# Side-chain changes in a minibinder against mannose-6-phosphate isomerase

The starting design was an 89-residue helical minibinder, modelled lying across the β-strands of mannose-6-phosphate isomerase from an unclassified Candidatus Melainabacteria organism. All structures and outcomes here were computed, and binding was never measured.

Target sequence: MSKLNELLKLEERPWGGYVILLNEAKYKVKKLIINPKKRFSLQYHNKRNETWTVVKGELKITVDKHEKIYSYGETISVPIGILHRIENIGGDTAEVIEVQTGTYFGEDDIVRLEDDFGRIK

Starting binder sequence: QESIFDMSDEELEEFEKKARKNKKNKRMRIVLAAVIAIRRQLKRNGFSKSEIREAMVETGSAVLEYLLKKEGAEMDEEDEELLKLITGQ

The predicted pose of the binder on its target:
């Protein structure tokens, strides 16, 4: 309970933001909020894998070389080292529950290949 | 034993589908989706049964508390029932 109060701050990003809901040594849970018509960088990370479950909106999700539209209740896994991106193709905010597992969850593990916001390198 | 951890994968999925179709407490639907997500992710990555149980309880509780705070809402009867299911009284 008190741990959650410290973790409820919205972390703003150019595409929207996220709230950390649970932060443990071997797993982390976030709610991602993606603004209308925005997308993440096309990226991979080397020390964690992720599972995404859509809980609001419709999202175009790229994993490796495959791209598909996901809606409420649908889940997709992102293995370590695999290219991925989420894009909100709708007119309202979209929301995703992200579960991360691995050895390290820092953002400096992210390698970006394409980024609408100039954050490459 | 009446907790979400004691439900089979099929029971939990069906419980979530019913909550979604009936358009009841929106918090319940999101909490269940999150709990299912962490259960699947941790099973896939070889976590122990004990670790998965703890993670499901923590995730469900954290998501429920977050949603109540975000909405400025107080717990209603459905929230209390959900919390009991999550914690496994």
């Amino acid at each position: 309970m008190s741990k959650l109060n410290e973790l409820l701050k919205l972390e703003e990003r150019p595409w929207g933001g996220y709230v950390i809901l649970l932060n443990e040594a071997k797993y982390k849970v976030k709610k991602l909020i993606i603004n209308p018509k925005k997308r993440f960088s096309l990226q991979y990370h080397n020390k964690r894998n992720e599972t995404w479950t859509v809980v609001k909106g419709e999202l175009k999700i790229t994993v490796d070389k495959h791209e598909k539209i996901y809606s409420y209740g649908e889940t997709i896994s992102v293995p370590i080292g695999i290219l991925h991106r989420i894009e909100n193709i709708g007119g309202d905010t979209a929301e995703v529950i992200e579960v991360q597992t691995g050895t390290y969850f820092g953002e400096d593990d992210i390698v970006r290949l394409e980024d609408d916001f100039g954050r490459i390198k | 034993q009446e907790s979400i951890f004691d439900m089979s994968d099929e029971e939990l999925e069906e419980f979530e589908k019913k909550a979604r179709k009936n358009k009841k407490n929106k918090r319940m639907r999101i909490v269940l989706a999150a709990v299912i997500a962490i259960r699947r992710q941790l099973k896939r990555n070889g976590f122990s049964k004990s670790e998965i149980r703890e993670a499901m309880v923590e995730t469900g509780s954290a998501v429920l508390e977050y949603l109540l705070k975000k909405e400025g809402a107080e717990m209603d009867e459905e929230d209390e029932e959900l919390l009991k299911l999550i914690t496994g009284q």

The binder's second helix placed A34, I38 and L42 against a patch formed by target I97, V99 and Y27, while its Q41, R44 and N45 hydrogen-bonded to a polar patch around target N49 and T51. The third helix ran past target Y27, L22 and K31 to L4 and L8, and R20 of the first helix reached target Y72. Each round altered the binder and was compared with the current lead, initially this design.

1. R20L/N45S left predicted binding essentially unchanged. In the first helix, leucine still packed against target Y72 but could not make arginine's hydrogen bond to its backbone; binder R29 bonded to Y72 instead. In the second helix, S45 bonded to target T101 where asparagine had bonded to N49. These exchanges may have offset one another, and the starting design remained the lead.

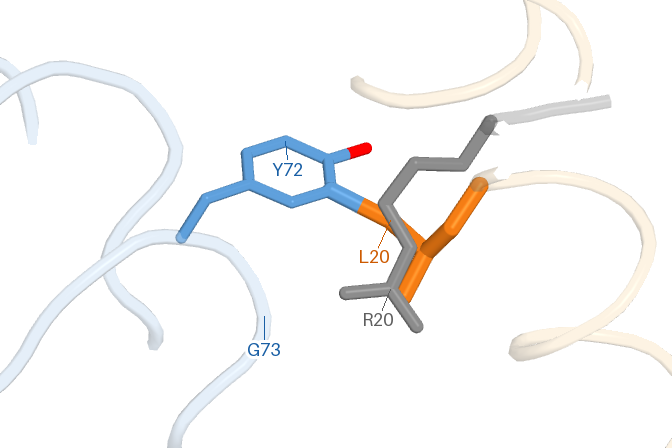
R20L beside target Y72 and G73, with the old side chain in gray, the new one in orange and target residues in blue. Each close-up shows one of several predicted models, with close polar atoms joined by dashes; the text follows the consensus of the predictions, so the two can differ.

2. K69A made no appreciable difference to predicted binding and was not kept. The third-helix lysine had rested on target L8, whereas alanine made no lasting contact, and binder R20 lost its bond to the target Y72 backbone. Neither interaction appeared to contribute much.

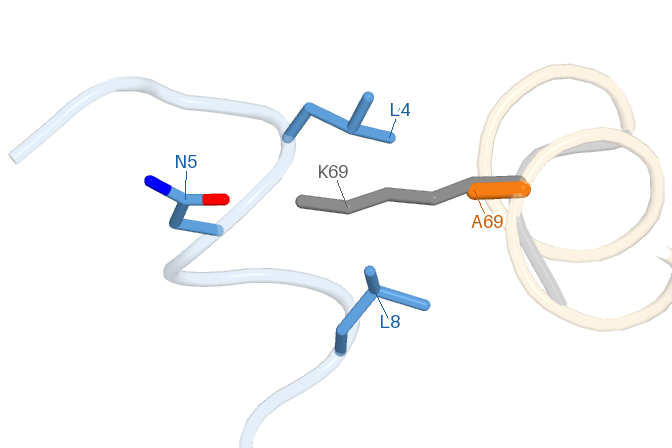
K69A near target L4, N5 and L8.

3. With Q41M/A55V, predicted binding was sharply reduced, and the pair was discarded. Q41, in the second helix, had hydrogen-bonded to target N49, T51 and T101, while A55, in the third, had lain against target Y27. The variant could not be placed reliably. Methionine lacks glutamine's amide and valine needs more room than alanine, but either or both could have been responsible.

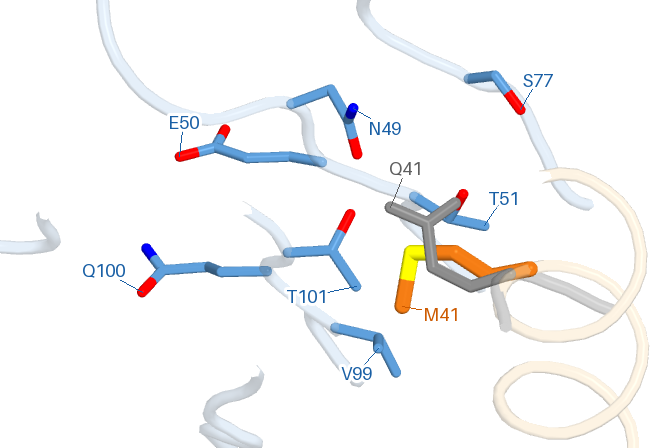
Q41M laid onto the earlier pose, with target N49, T51, V99 and T101.

4. Predicted binding held steady after E65K, which was not adopted. The third-helix glutamate had packed against target L4; lysine found no stable partner. Elsewhere, binder K26 and I30 replaced R20 on target Y72, and binder A34 left target I97, apparently at no net cost.

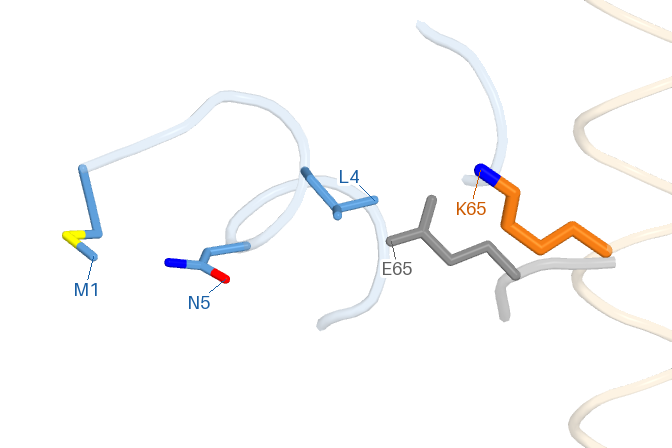
E65K near target M1, L4 and N5.

5. The L42Q variant was predicted to bind more tightly and became the current lead. Leucine in the second helix had packed on target Y27, whereas glutamine only grazed target K26, Y27 and T101. The binder shifted, bringing its K26 and I30 onto target Y72 and its A37 onto target T51, while its R20 and A34 lost their contacts. Glutamine may have suited this partly polar edge, but the contacts did not fully explain the gain, since much the same rearrangement had been neutral in round 4.

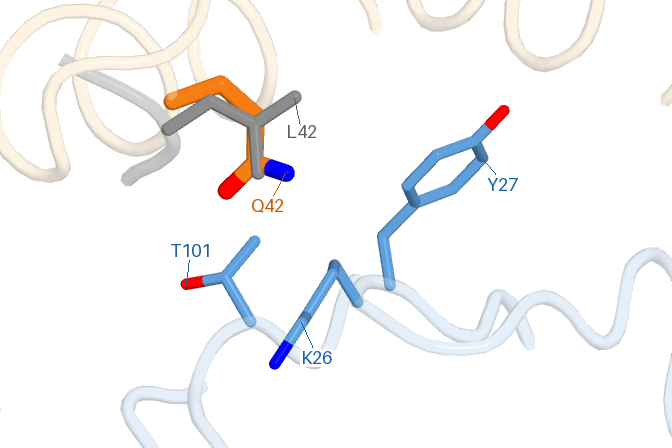
L42Q with target K26, Y27 and T101, the old binder laid onto the new pose.

6. E58W greatly reduced predicted binding and was dropped. The third-helix glutamate had packed on target L22 and hydrogen-bonded to Y27, although it lay near the like-charged target E24. With tryptophan, no dependable arrangement of the complex emerged. The large, rigid ring may not have fitted among these side chains.

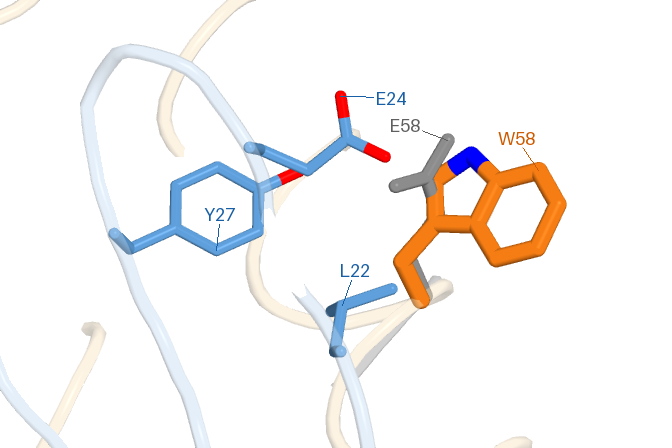
E58W among target L22, E24 and Y27.

7. After K26R, predicted binding was unchanged, and so was the lead. Arginine at this second-helix position packed on target Y72 as lysine had, and a backbone hydrogen bond to Y72 was also present. The two long, positive side chains seemed interchangeable here.

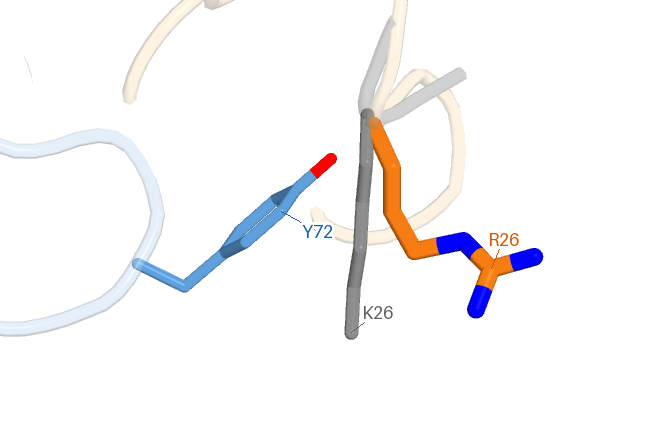
K26R against target Y72.

8. The binder carrying E58T was predicted to bind more weakly and was set aside. Threonine kept the contact with target L22 and removed the negative charge near E24, but lost the hydrogen bond to Y27. Binder Q41 gained bonds to target T51 and T101, while binder E65 lost one to target S2. Removing the repulsion was evidently not enough, perhaps because threonine was too short to offer a polar interaction in return.

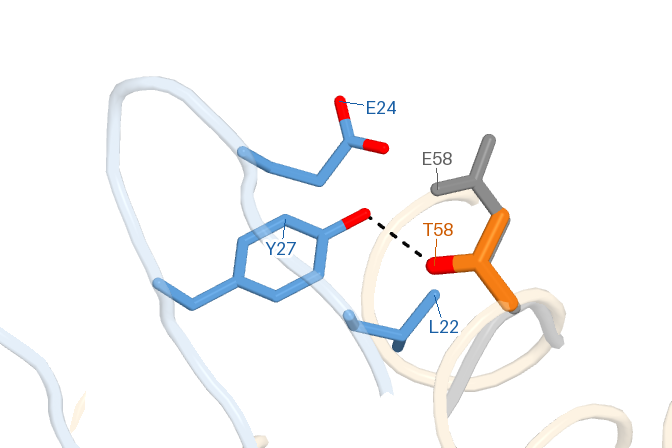
E58T with target L22, E24 and Y27.

9. I38S/E58K improved predicted binding, and both changes were carried forward. In the second helix, serine retained isoleucine's contact with target V99 but no longer reached Y27. K58 still packed on target L22 and, although the hydrogen bond to Y27 was gone, formed a salt bridge with E24. Binder Q42 and N45 also settled onto target T101, with N45 bonding to target N49. Turning repulsion into attraction was a plausible cause, but neither change was tested alone.

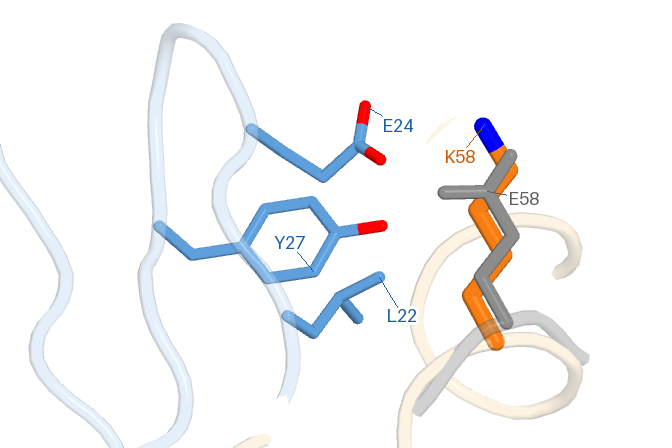
E58K with target L22, E24 and Y27.

10. K26M/N45M had little effect on predicted binding and was not retained. M26 packed on target Y72 without the backbone hydrogen bond seen with lysine. M45 gave up asparagine's bond to target N49 and spread over I80, T101 and G102. Nonpolar packing may have compensated for the lost polar contacts.

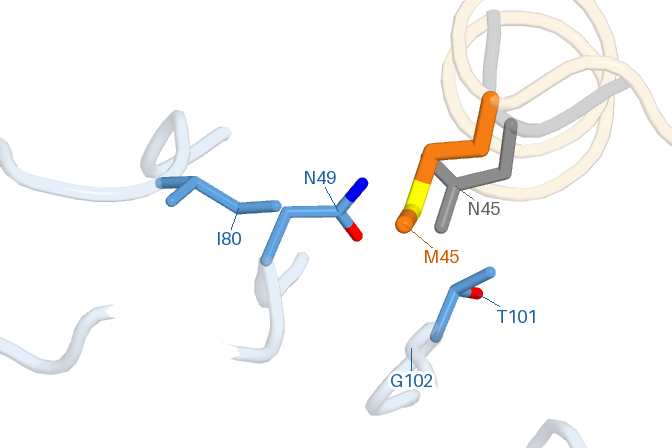
N45M with target N49, I80, T101 and G102.

11. The A37Y variant was predicted to bind about as tightly as the current lead, which stayed in place. Tyrosine extended this second-helix contact from target T51 to T75 as well, while binder N45 lost its bond to target N49. There seemed to be room for a ring, but no net benefit from it.

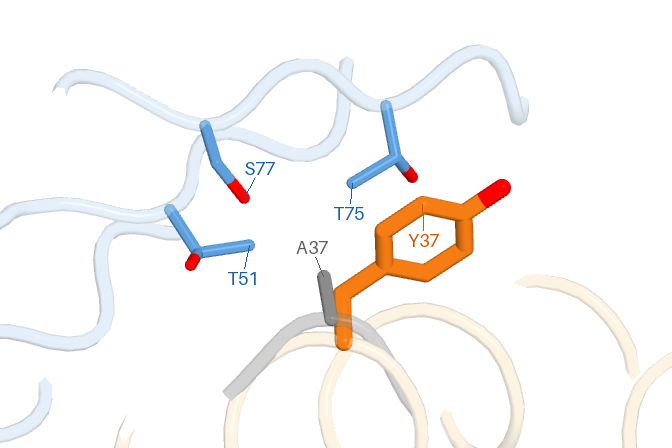
A37Y over target T51, T75 and S77.

12. S38L also left predicted binding unchanged, and serine was kept. Leucine touched target Y27 as well as V99, as the original isoleucine had, while binder Q42 and F47 left target T101 and the bond from binder N45 to target N49 disappeared. The tolerance of a larger hydrophobic residue here suggested, indirectly, that the gain in round 9 owed more to K58.

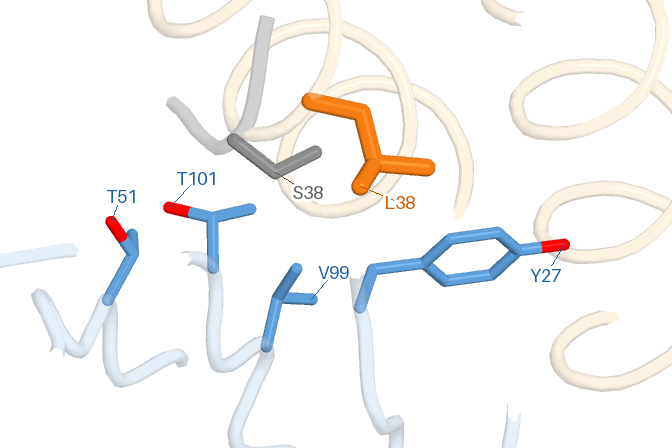
S38L with target Y27, T51, V99 and T101.

13. Predicted binding fell steeply with A33R/Q42E, and the lead was retained. A33, in the second helix, had only skimmed the target, whereas arginine hydrogen-bonded to target T75 and the G73 backbone. E42 lost most of glutamine's packing on target T101. The new bonds gave no hint of so large a loss. Placing charges against uncharged residues may have been costly, but the two changes could not be separated.

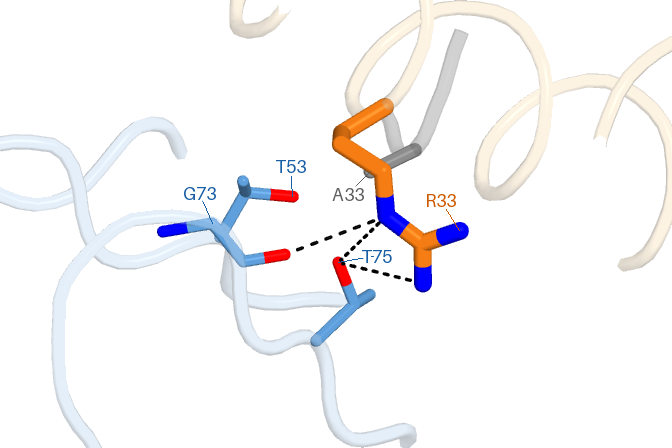
A33R with target T53, G73 and T75.

14. L67I reduced predicted binding and was rejected. The third-helix leucine had just brushed target V55, and isoleucine made no persistent contact. So small a difference hardly accounted for the result; the β-branched isoleucine may have suited the helix or the binder's own packing less well.

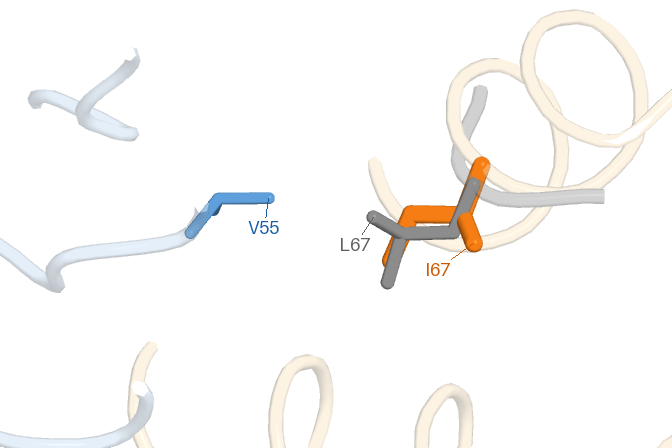
L67I near target V55.

15. N45S, now made alone, left predicted binding where it was and did not replace the lead. Serine preserved the hydrogen bond to target N49 but lost asparagine's packing on T101, which therefore appeared dispensable.

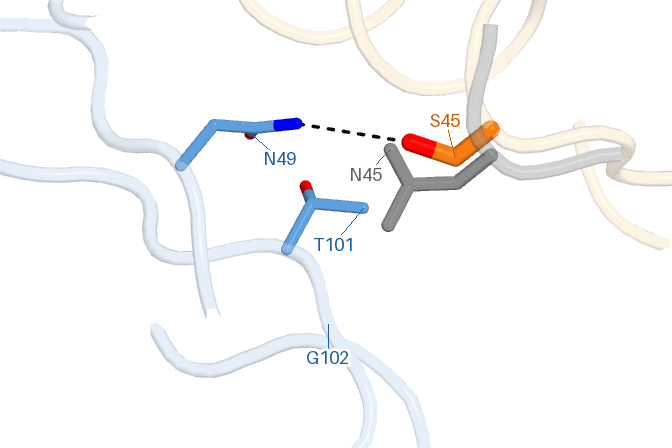
N45S with target N49, T101 and G102.

16. With A37S, predicted binding was again unchanged, and alanine stayed. Serine lay on target T51 just as alanine had, and its hydroxyl found no hydrogen-bond partner on the target. Together with round 11, this pointed to a permissive position.

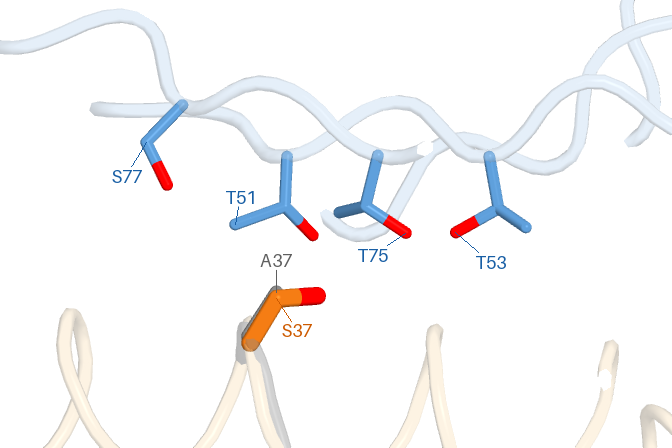
A37S with target T51, T53, T75 and S77.

17. Q41Y neither improved nor reduced predicted binding, so it was not taken forward. Tyrosine exchanged glutamine's hydrogen bond to target N49 for broader packing across N49, T51, S77 and T101, while binder Q42 and N45 each lost an interaction. Glutamine was thus replaceable in this lead, which cautioned against blaming round 3 simply on the loss of its amide.

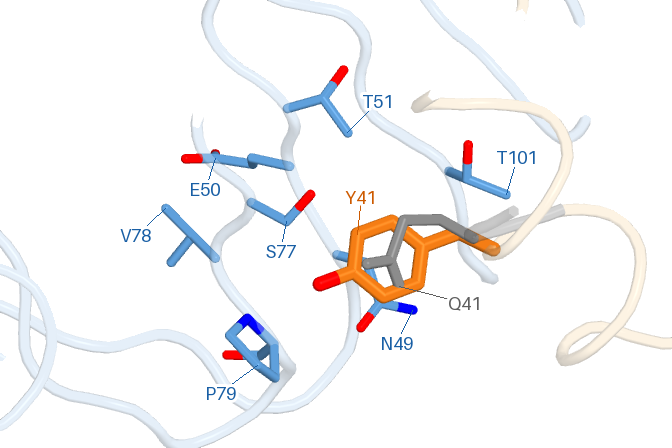
Q41Y over target N49, T51, S77 and T101.

18. The N45H/K58W variant was predicted to bind far more weakly and was discarded. It replaced the asparagine bonded to target N49 and the lysine paired with target E24, and its position on the target was too uncertain to assign new contacts. Tryptophan was the likelier cause, given round 6 and the earlier tolerance at binder position 45, although histidine was never tested alone.

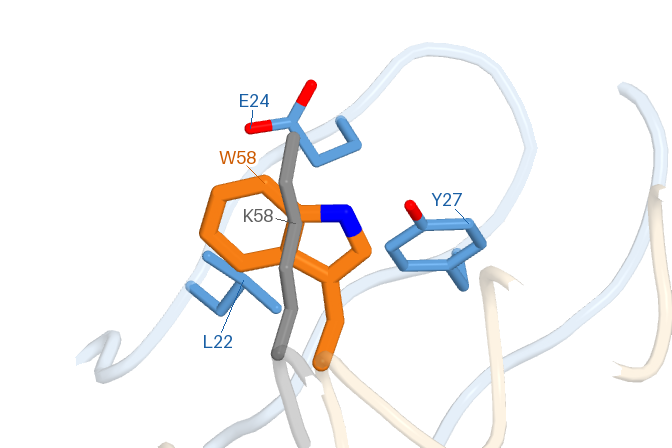
K58W among target L22, E24 and Y27.

19. A34M improved predicted binding and gave a new lead. The second-helix alanine had scarcely reached target T53 and I97, whereas methionine packed across T51, W52, T53, I97 and V99. Binder S38 moved from target V99 to a hydrogen bond with T51, and binder A33 met target T75, while binder A37 left T51. The long, flexible, nonpolar side chain probably filled space over the strands that alanine had left empty.

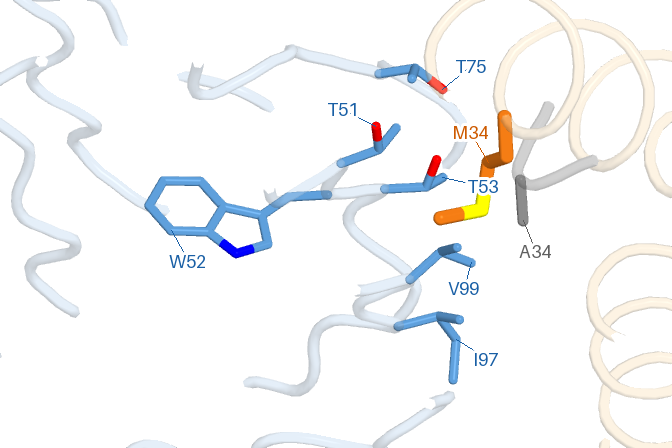
A34M against target T51, W52, T53, I97 and V99.

The best design overall carried A34M/I38S/L42Q/E58K. It was predicted to bind far more tightly than the starting design, and its interface was modelled with confidence.

Final binder sequence: QESIFDMSDEELEEFEKKARKNKKNKRMRIVLAMVIASRRQQKRNGFSKSEIREAMVKTGSAVLEYLLKKEGAEMDEEDEELLKLITGQ

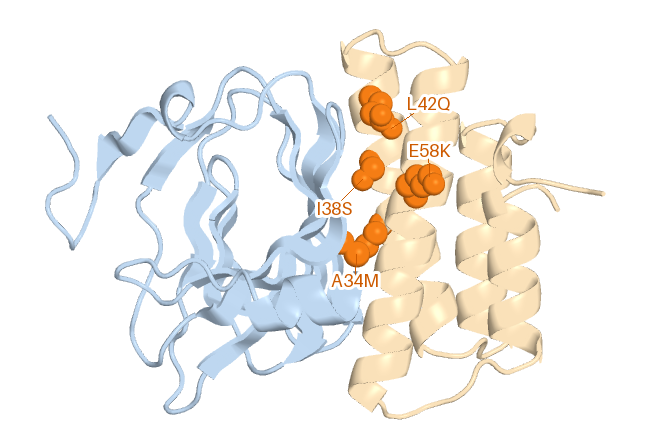
The final complex, with the target in pale blue, the binder in pale orange and the side chains that differ from the start as orange spheres.

The predictions favored a binder whose second and third helices covered the target's strands, with a flexible hydrophobic residue such as methionine at binder position 34 reaching target T53, I97 and V99. Beside it, the final design presented polar residues, S38, Q41, Q42 and N45, to target T51, N49 and T101. Glutamine was preferred to leucine at 42, whereas binder positions 37, 38, 41 and 45 accepted varied side chains. At binder position 58, the predictions pointed to a long, positive residue, although in the final model K58 lay on target Y27 and its salt bridge to E24 was no longer seen.

Other final contacts were largely untested. Binder K26 and I30 covered target Y72, and binder A55, T59, A62, V63 and Y66 packed along target Y27, V29, L22, I97 and L21. Complementary charges paired binder E51 with target K26 and binder K70 with target E95.

The predictions disfavored tryptophan or threonine at binder position 58, isoleucine at 67, and the combinations Q41M/A55V and A33R/Q42E. Extra contacts alone did not reliably improve predicted binding; added bulk was favored only at position 34, where it met a largely nonpolar surface that the binder had scarcely reached.